A nanobody against cytochrome c oxidase subunit 6B-like protein new16

The target is this protein from Sordariaceae, or possibly one domain of it: MVLGLFEQSEADKRAAEVRAGTVAPTRSERQKCWMARDGYFACLDRNNIIDALKDEKAAAKACKAESAEFEKDCAAQWVTYFKKWRVQDIQKKARLKELEAQGAVRMDVNTDFKARE

The starting nanobody is: EVQLVESGGGVVQPGRSLRLSCAASGFRIFLYTMHWVRQAPGKGLEWIGNIPPEEIANYNPSLKSLVTISRDDSTNTLYLQMNSLRAEDTAIYYCARGDDGLSTNISSLKYWGKGTLVTVSS

Co-folded model of the target and the binder:
Amino acid sequence: MVLGLFEQSEADKRAAEVRAGTVAPTRSERQKCWMARDGYFACLDRNNIIDALKDEKAAAKACKAESAEFEKDCAAQWVTYFKKWRVQDIQKKARLKELEAQGAVRMDVNTDFKARE
Amino acid sequence: EVQLVESGGGVVQPGRSLRLSCAASGFRIFLYTMHWVRQAPGKGLEWIGNIPPEEIANYNPSLKSLVTISRDDSTNTLYLQMNSLRAEDTAIYYCARGDDGLSTNISSLKYWGKGTLVTVSS
């Protein structure tokens, strides 16, 4: 057994592969990612941060631990994808609320990956 | 390099079922929202549906009962199952990769396959 500067546990190697998006995550790994995403989004909500991609410094300051878990457990491309998704979802809901306040009835068909909240 | 190659098209009789494949290379399909789009002769592009990273597919409401989108992450392959085919389903069928979150806007899709022709004829 060699303990040293270049030792990397098998768990660390797997986590790096998952973050890089080079392997398909297991069901458990996807669940960890989705839980970390939801925790980060809840933190953004509590801090009234809408666009974490534009307000990156504010999001990082207010939600440091949650952002770290999200980036740790998810593929990097998923982190960016879900941040974009959240902005679009908030904008869609805000537009719907505005139309309802004007007496309009919205009848369009939405495509939405957010089937499980 | 990103490539998408559709297959499984051909001539089928009305009422039959057909499964199209889209083999992806240069990227992993589970990282992106993947789309199916078709173009009937003399018509514009029609969005069929997509499957996002979370694996719950979304469909054009007019086609929802007729189609199923799935993917196999291990073979990096996207599928379109079509049932009860009719003459109006004759089209070139494309798969495409989406980089935007909720978008169903066809004009935002950057990477497309060459398409596979499905002809529904007796």

Numbering is sequential along each chain and follows no antibody scheme. All structures are computed models, and the effects on binding are predicted from them rather than measured.

The site combines a target loop, Gly21 to Pro25, with helices bearing the aromatic residues Trp34, Trp78, Tyr81 and Trp85. The binder's CDR1 meets the loop and Trp78, CDR2 lies against the helices, and CDR3 reaches Trp85 and Phe113. Each mutant is made from and compared with the current lead, initially the starting design.

The first mutant pairs L31V with N50T. Binder Leu31 in CDR1 rests on target Gly21 and Gln77, while Asn50 in CDR2 has no steady target partner. For binding, the pair is predicted to be highly detrimental. No reliable pose emerges, and the effects of the two swaps cannot be separated.

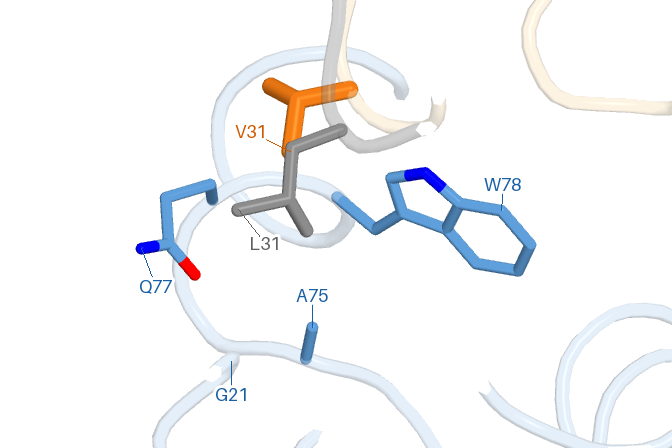
L31V is shown with target Gly21, Gln77 and Trp78, the old side chain gray, the new one orange and the target residues blue. In every panel, a dashed line is a polar contact in that particular model; only those that persist from model to model count as bonds in the text.

L31I with N50P replaces the same two residues. The models suggest that this pair greatly loosens binding, and again the pose is uncertain. Branching near the backbone may suit position 31 poorly, or Asn50 may support the binder's own fold.

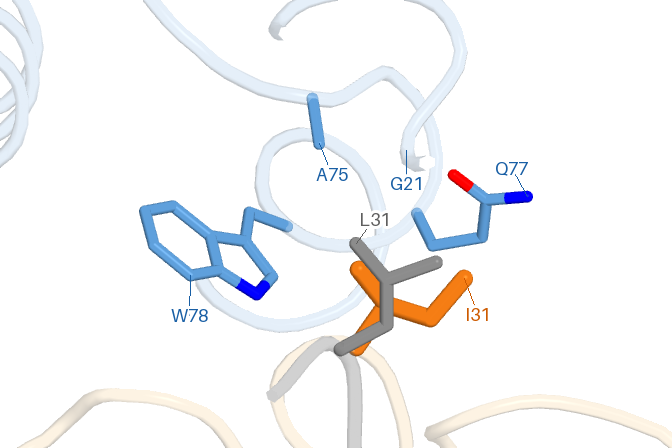
L31I is shown with target Gly21, Gln77 and Trp78.

P52A comes with N105S. Binder Pro52 in CDR2 grazes target Tyr81, and Asn105 in CDR3 makes no lasting contact. In a word, the prediction is better, and this mutant becomes the current lead. Ala52 still grazes Tyr81, and Ser105 brushes target Phe113 and Lys114. The pose shifts, bringing binder His35 and Trp47 onto Phe113 and binder Glu46 into a salt bridge with target Arg116. Binder Leu102 loses its contact with target Asp89 and its backbone hydrogen bond to Gln88. The added hold on the target's tail probably outweighs these losses, though neither swap can be credited alone.

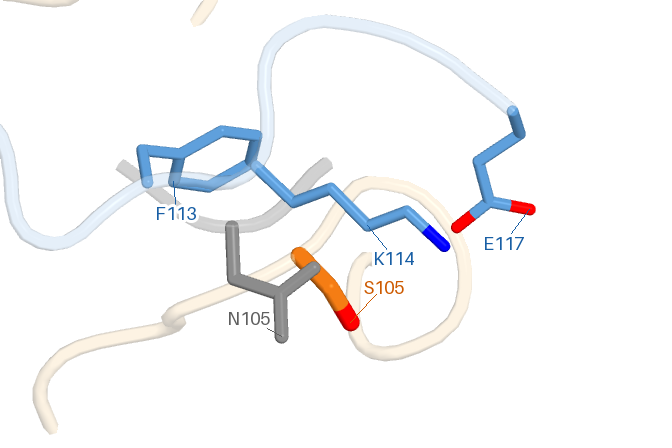
N105S is shown with target Phe113, Lys114 and Glu117.

F30T replaces a CDR1 residue that nestles among target Gly21, Val23, Ala24, Pro25 and Trp78, its backbone hydrogen-bonded to Trp78. The swap is predicted to be severely detrimental. No dependable pose is found, presumably because threonine is too small and polar to cover this largely nonpolar patch.

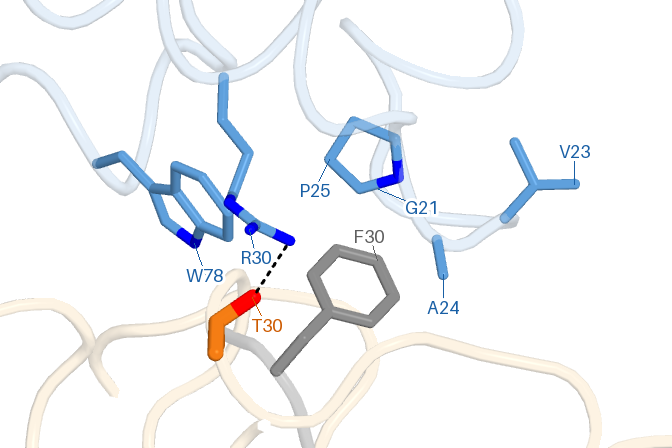
F30T is shown with target Val23, Ala24, Pro25 and Trp78.

P53F changes the CDR2 proline seated on target Trp78 and Tyr81. Modeling suggests much looser binding. The complex has no convincing arrangement, perhaps because the larger ring crowds the site or the loop needs proline's rigidity.

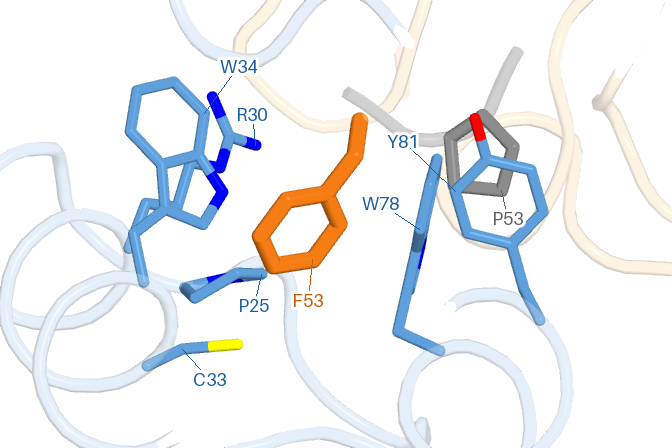
P53F is shown with target Trp34, Trp78 and Tyr81.

Another mutant combines P53F with H35L, replacing the CDR1 histidine that lies against target Phe113. In short, the prediction is far worse. The pose is unresolved, and since P53F does this alone, little can be learned about Leu35.

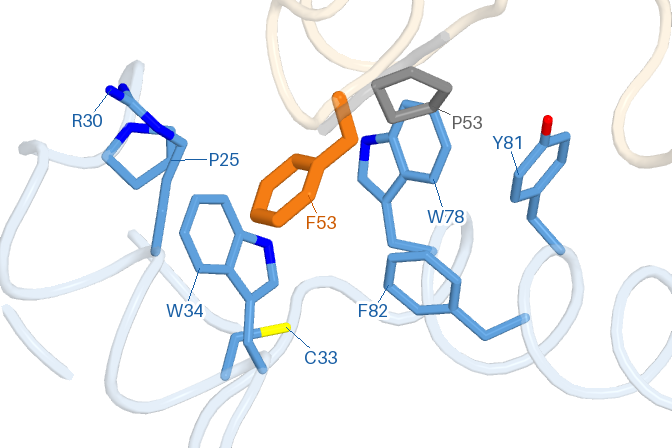
P53F is shown with target Trp34, Trp78, Tyr81 and Phe82.

G98D alters a CDR3 glycine with no steady target contact. The swap is predicted to benefit binding and joins the current lead. Asp98 has no steady partner either, but binder Leu102 regains its backbone bond to target Gln88, while binder Leu109 leaves target Phe113. The effect seems indirect, perhaps because replacing a flexible glycine settles the loop.

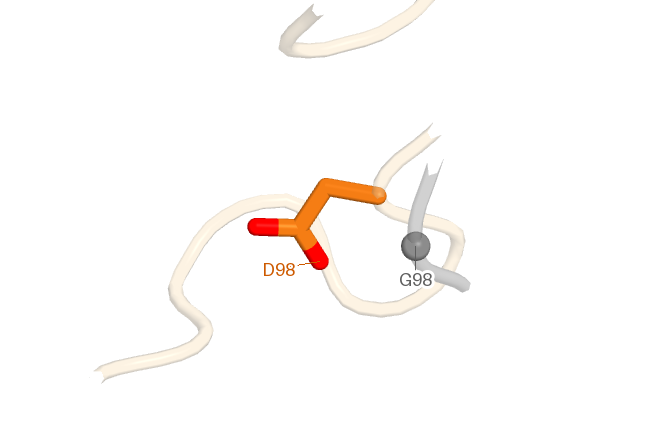
G98D is shown with no target residue near enough to draw.

F30R and T104D come together. Binder Phe30 sits between the target loop and Trp78, and Thr104 in CDR3 shares a backbone hydrogen bond with target Lys114. The models point to much weaker binding and give no trustworthy pose. Losing the phenyl ring could be enough, as F30T suggests, though Asp104 may contribute.

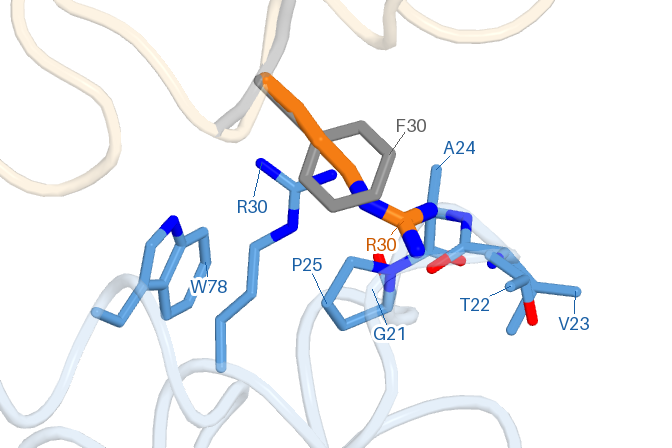
F30R is laid onto the earlier design's pose beside target Val23, Pro25 and Trp78.

A52Y and G101L enlarge two small residues, in CDR2 and CDR3, that each skim target Tyr81. The computed verdict is worse. Both new side chains press on Tyr81, but binder Glu54 leaves target Trp34 and binder Leu102 loses its bond to Gln88. The added bulk may prop neighboring parts of the interface apart.

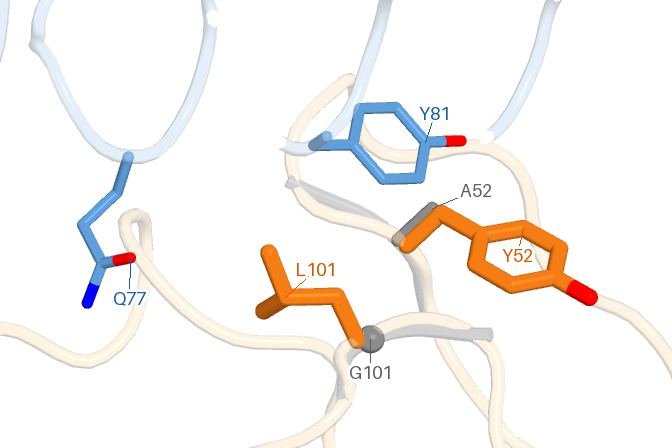
G101L and A52Y are shown with target Gln77 and Tyr81.

R28K replaces a CDR1 arginine that hydrogen-bonds to the backbone of target Thr22. The swap is predicted to be about neutral, and the current lead stands. Lys28 only brushes target Gly21 and Thr22, so the bond probably contributes little.

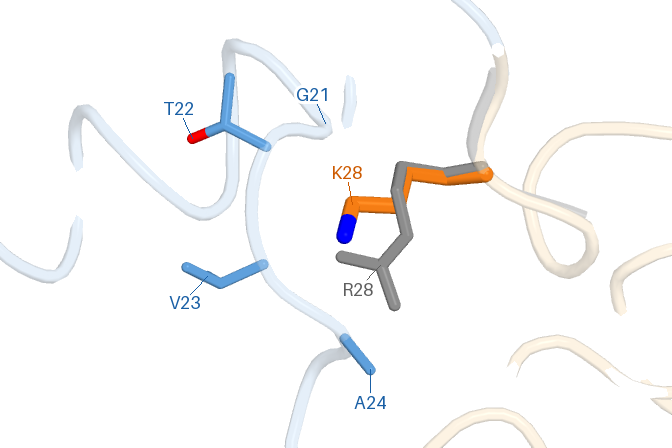
R28K is shown with target Gly21 and Thr22.

P53W puts tryptophan where proline meets target Trp78 and Tyr81. The modeled complex suggests far looser binding. Trp53 touches target Arg30, Cys33, Trp34, Trp78 and Phe82, and binder Ser105 gains a hydrogen bond to target Glu117. However, binder Phe30 no longer lies against Trp78, and binder Arg28 loses its bond to Thr22. The indole appears to make its contacts at the expense of CDR1.

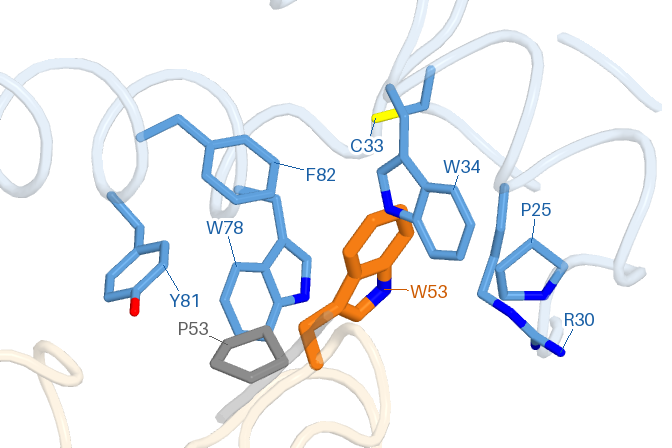
P53W is shown with target Arg30, Trp34, Trp78 and Phe82.

S103M lengthens a CDR3 serine in faint contact with target Phe113. Put briefly, the prediction is much worse. Met103 touches Phe113 just as faintly, while binder Leu45 and Trp47 lose backbone hydrogen bonds to target Glu117 and Ala115, respectively. The longer side chain may dislodge the target's tail from the nanobody framework.

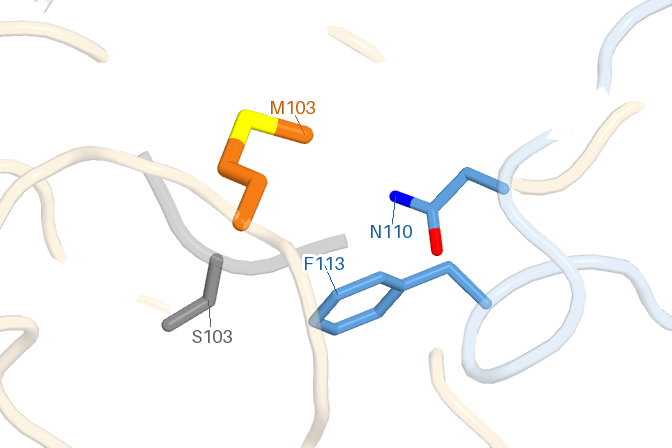
S103M is shown with target Asn110 and Phe113.

E54D shortens a CDR2 glutamate that leans on target Trp34 and Phe82 and hydrogen-bonds to Tyr81. The swap is predicted to be beneficial and enters the current lead. Asp54 stays against Trp34 and Phe82 and trades the hydrogen bond for a salt bridge with target Arg37. Since the charge is unchanged, better placement of the carboxylate is the likely cause.

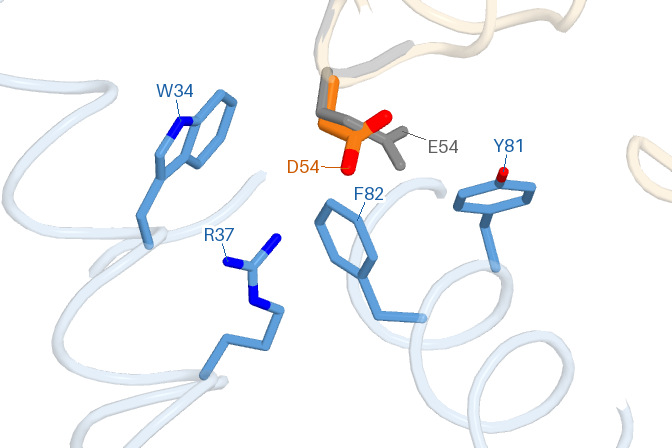
E54D is shown with target Trp34, Arg37, Tyr81 and Phe82.

S103F replaces the serine that grazes target Phe113 with an aromatic residue. The model indicates greatly weakened binding. Phe103 lies on target Trp85 and its backbone bonds to Gln88, but the pose shifts. Binder His35 leaves Phe113, and binder Leu31 and Leu45 lose backbone bonds to target Gln77 and Glu117. As with methionine, bulk here seems to disturb the hold on the tail.

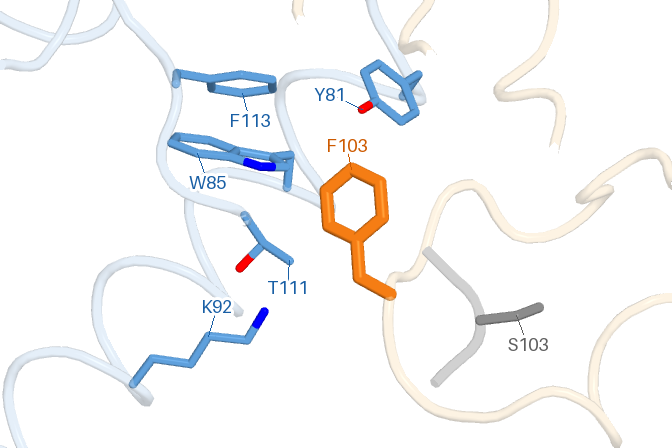
S103F is shown with target Tyr81, Trp85 and Phe113.

G101H adds a side chain where CDR3 passes lightly over target Tyr81. In sum, the prediction is far worse. His101 and Ala52 of the binder both settle on Tyr81, but Asp54 loses target Trp34 and Arg37, and Leu31 loses its bond to target Gln77. This echoes the mutant containing G101L and suggests that crowding Tyr81 displaces CDR2.

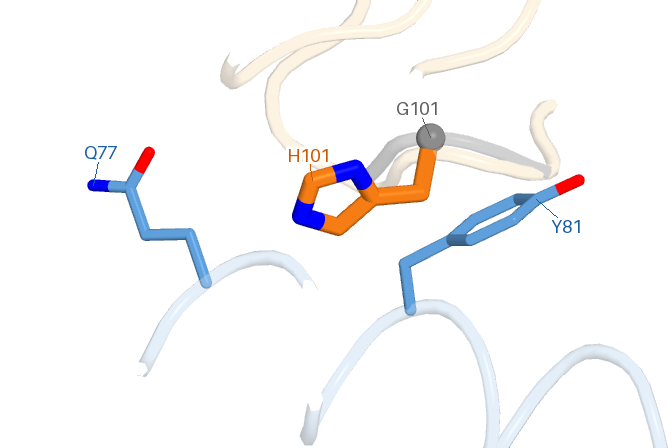
G101H is shown with target Gln77 and Tyr81.

P53I exchanges the proline on target Trp78 and Tyr81 for a branched aliphatic residue. The swap is predicted to be detrimental. Ile53 keeps both contacts and adds target Phe82, so the contacts do not explain the loss. Proline's compact shape or its restraint of the backbone may be what matters.

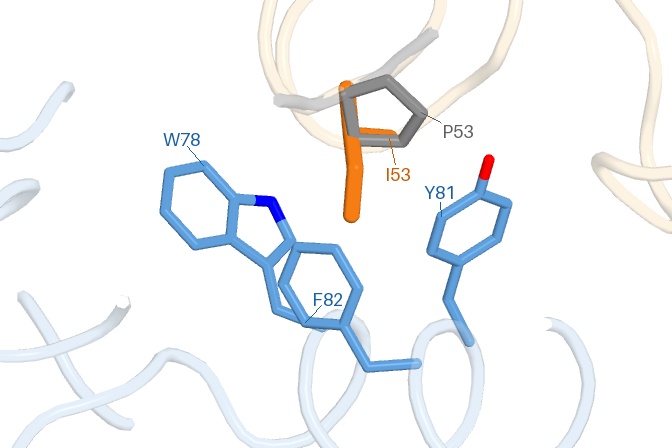
P53I is shown with target Trp78, Tyr81 and Phe82.

The best design carries P52A, E54D, G98D and N105S. Its interface is modeled with confidence, and it is predicted to bind far better than the start.

Its sequence is: EVQLVESGGGVVQPGRSLRLSCAASGFRIFLYTMHWVRQAPGKGLEWIGNIAPDEIANYNPSLKSLVTISRDDSTNTLYLQMNSLRAEDTAIYYCARDDDGLSTSISSLKYWGKGTLVTVSS

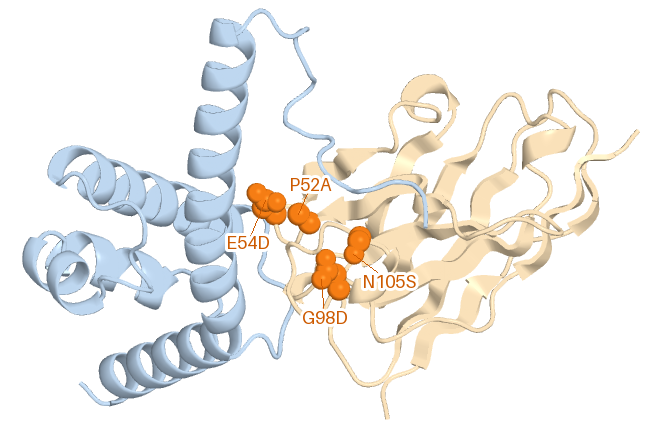
The whole final complex is shown with the target pale blue, the binder pale orange and the side chains that differ from the start as orange spheres.

For this target, the predictions favor a binder with an aromatic Phe30 between the target loop and Trp78, a compact Pro53 on target Trp78 and Tyr81, and a short acid at position 54 facing target Arg37. Position 28 accepts arginine or lysine. The favored model also has binder Leu31 on target Gln77, binder Leu102 on target Tyr81 and Trp85, and salt bridges from binder Glu55 and Asp73 to target Arg30 and from binder Asp100 to target Lys84, although no single swap tests these.

The predictions also favor holding the target's tail, Phe113 to Glu117, against binder His35, framework residues 45 to 47 and CDR3, with aspartate preferred to glycine at binder position 98. They argue against removing the ring at binder position 30 and against enlarging positions 53, 101 or 103, where a bigger side chain often gains local contacts while costing others across the interface.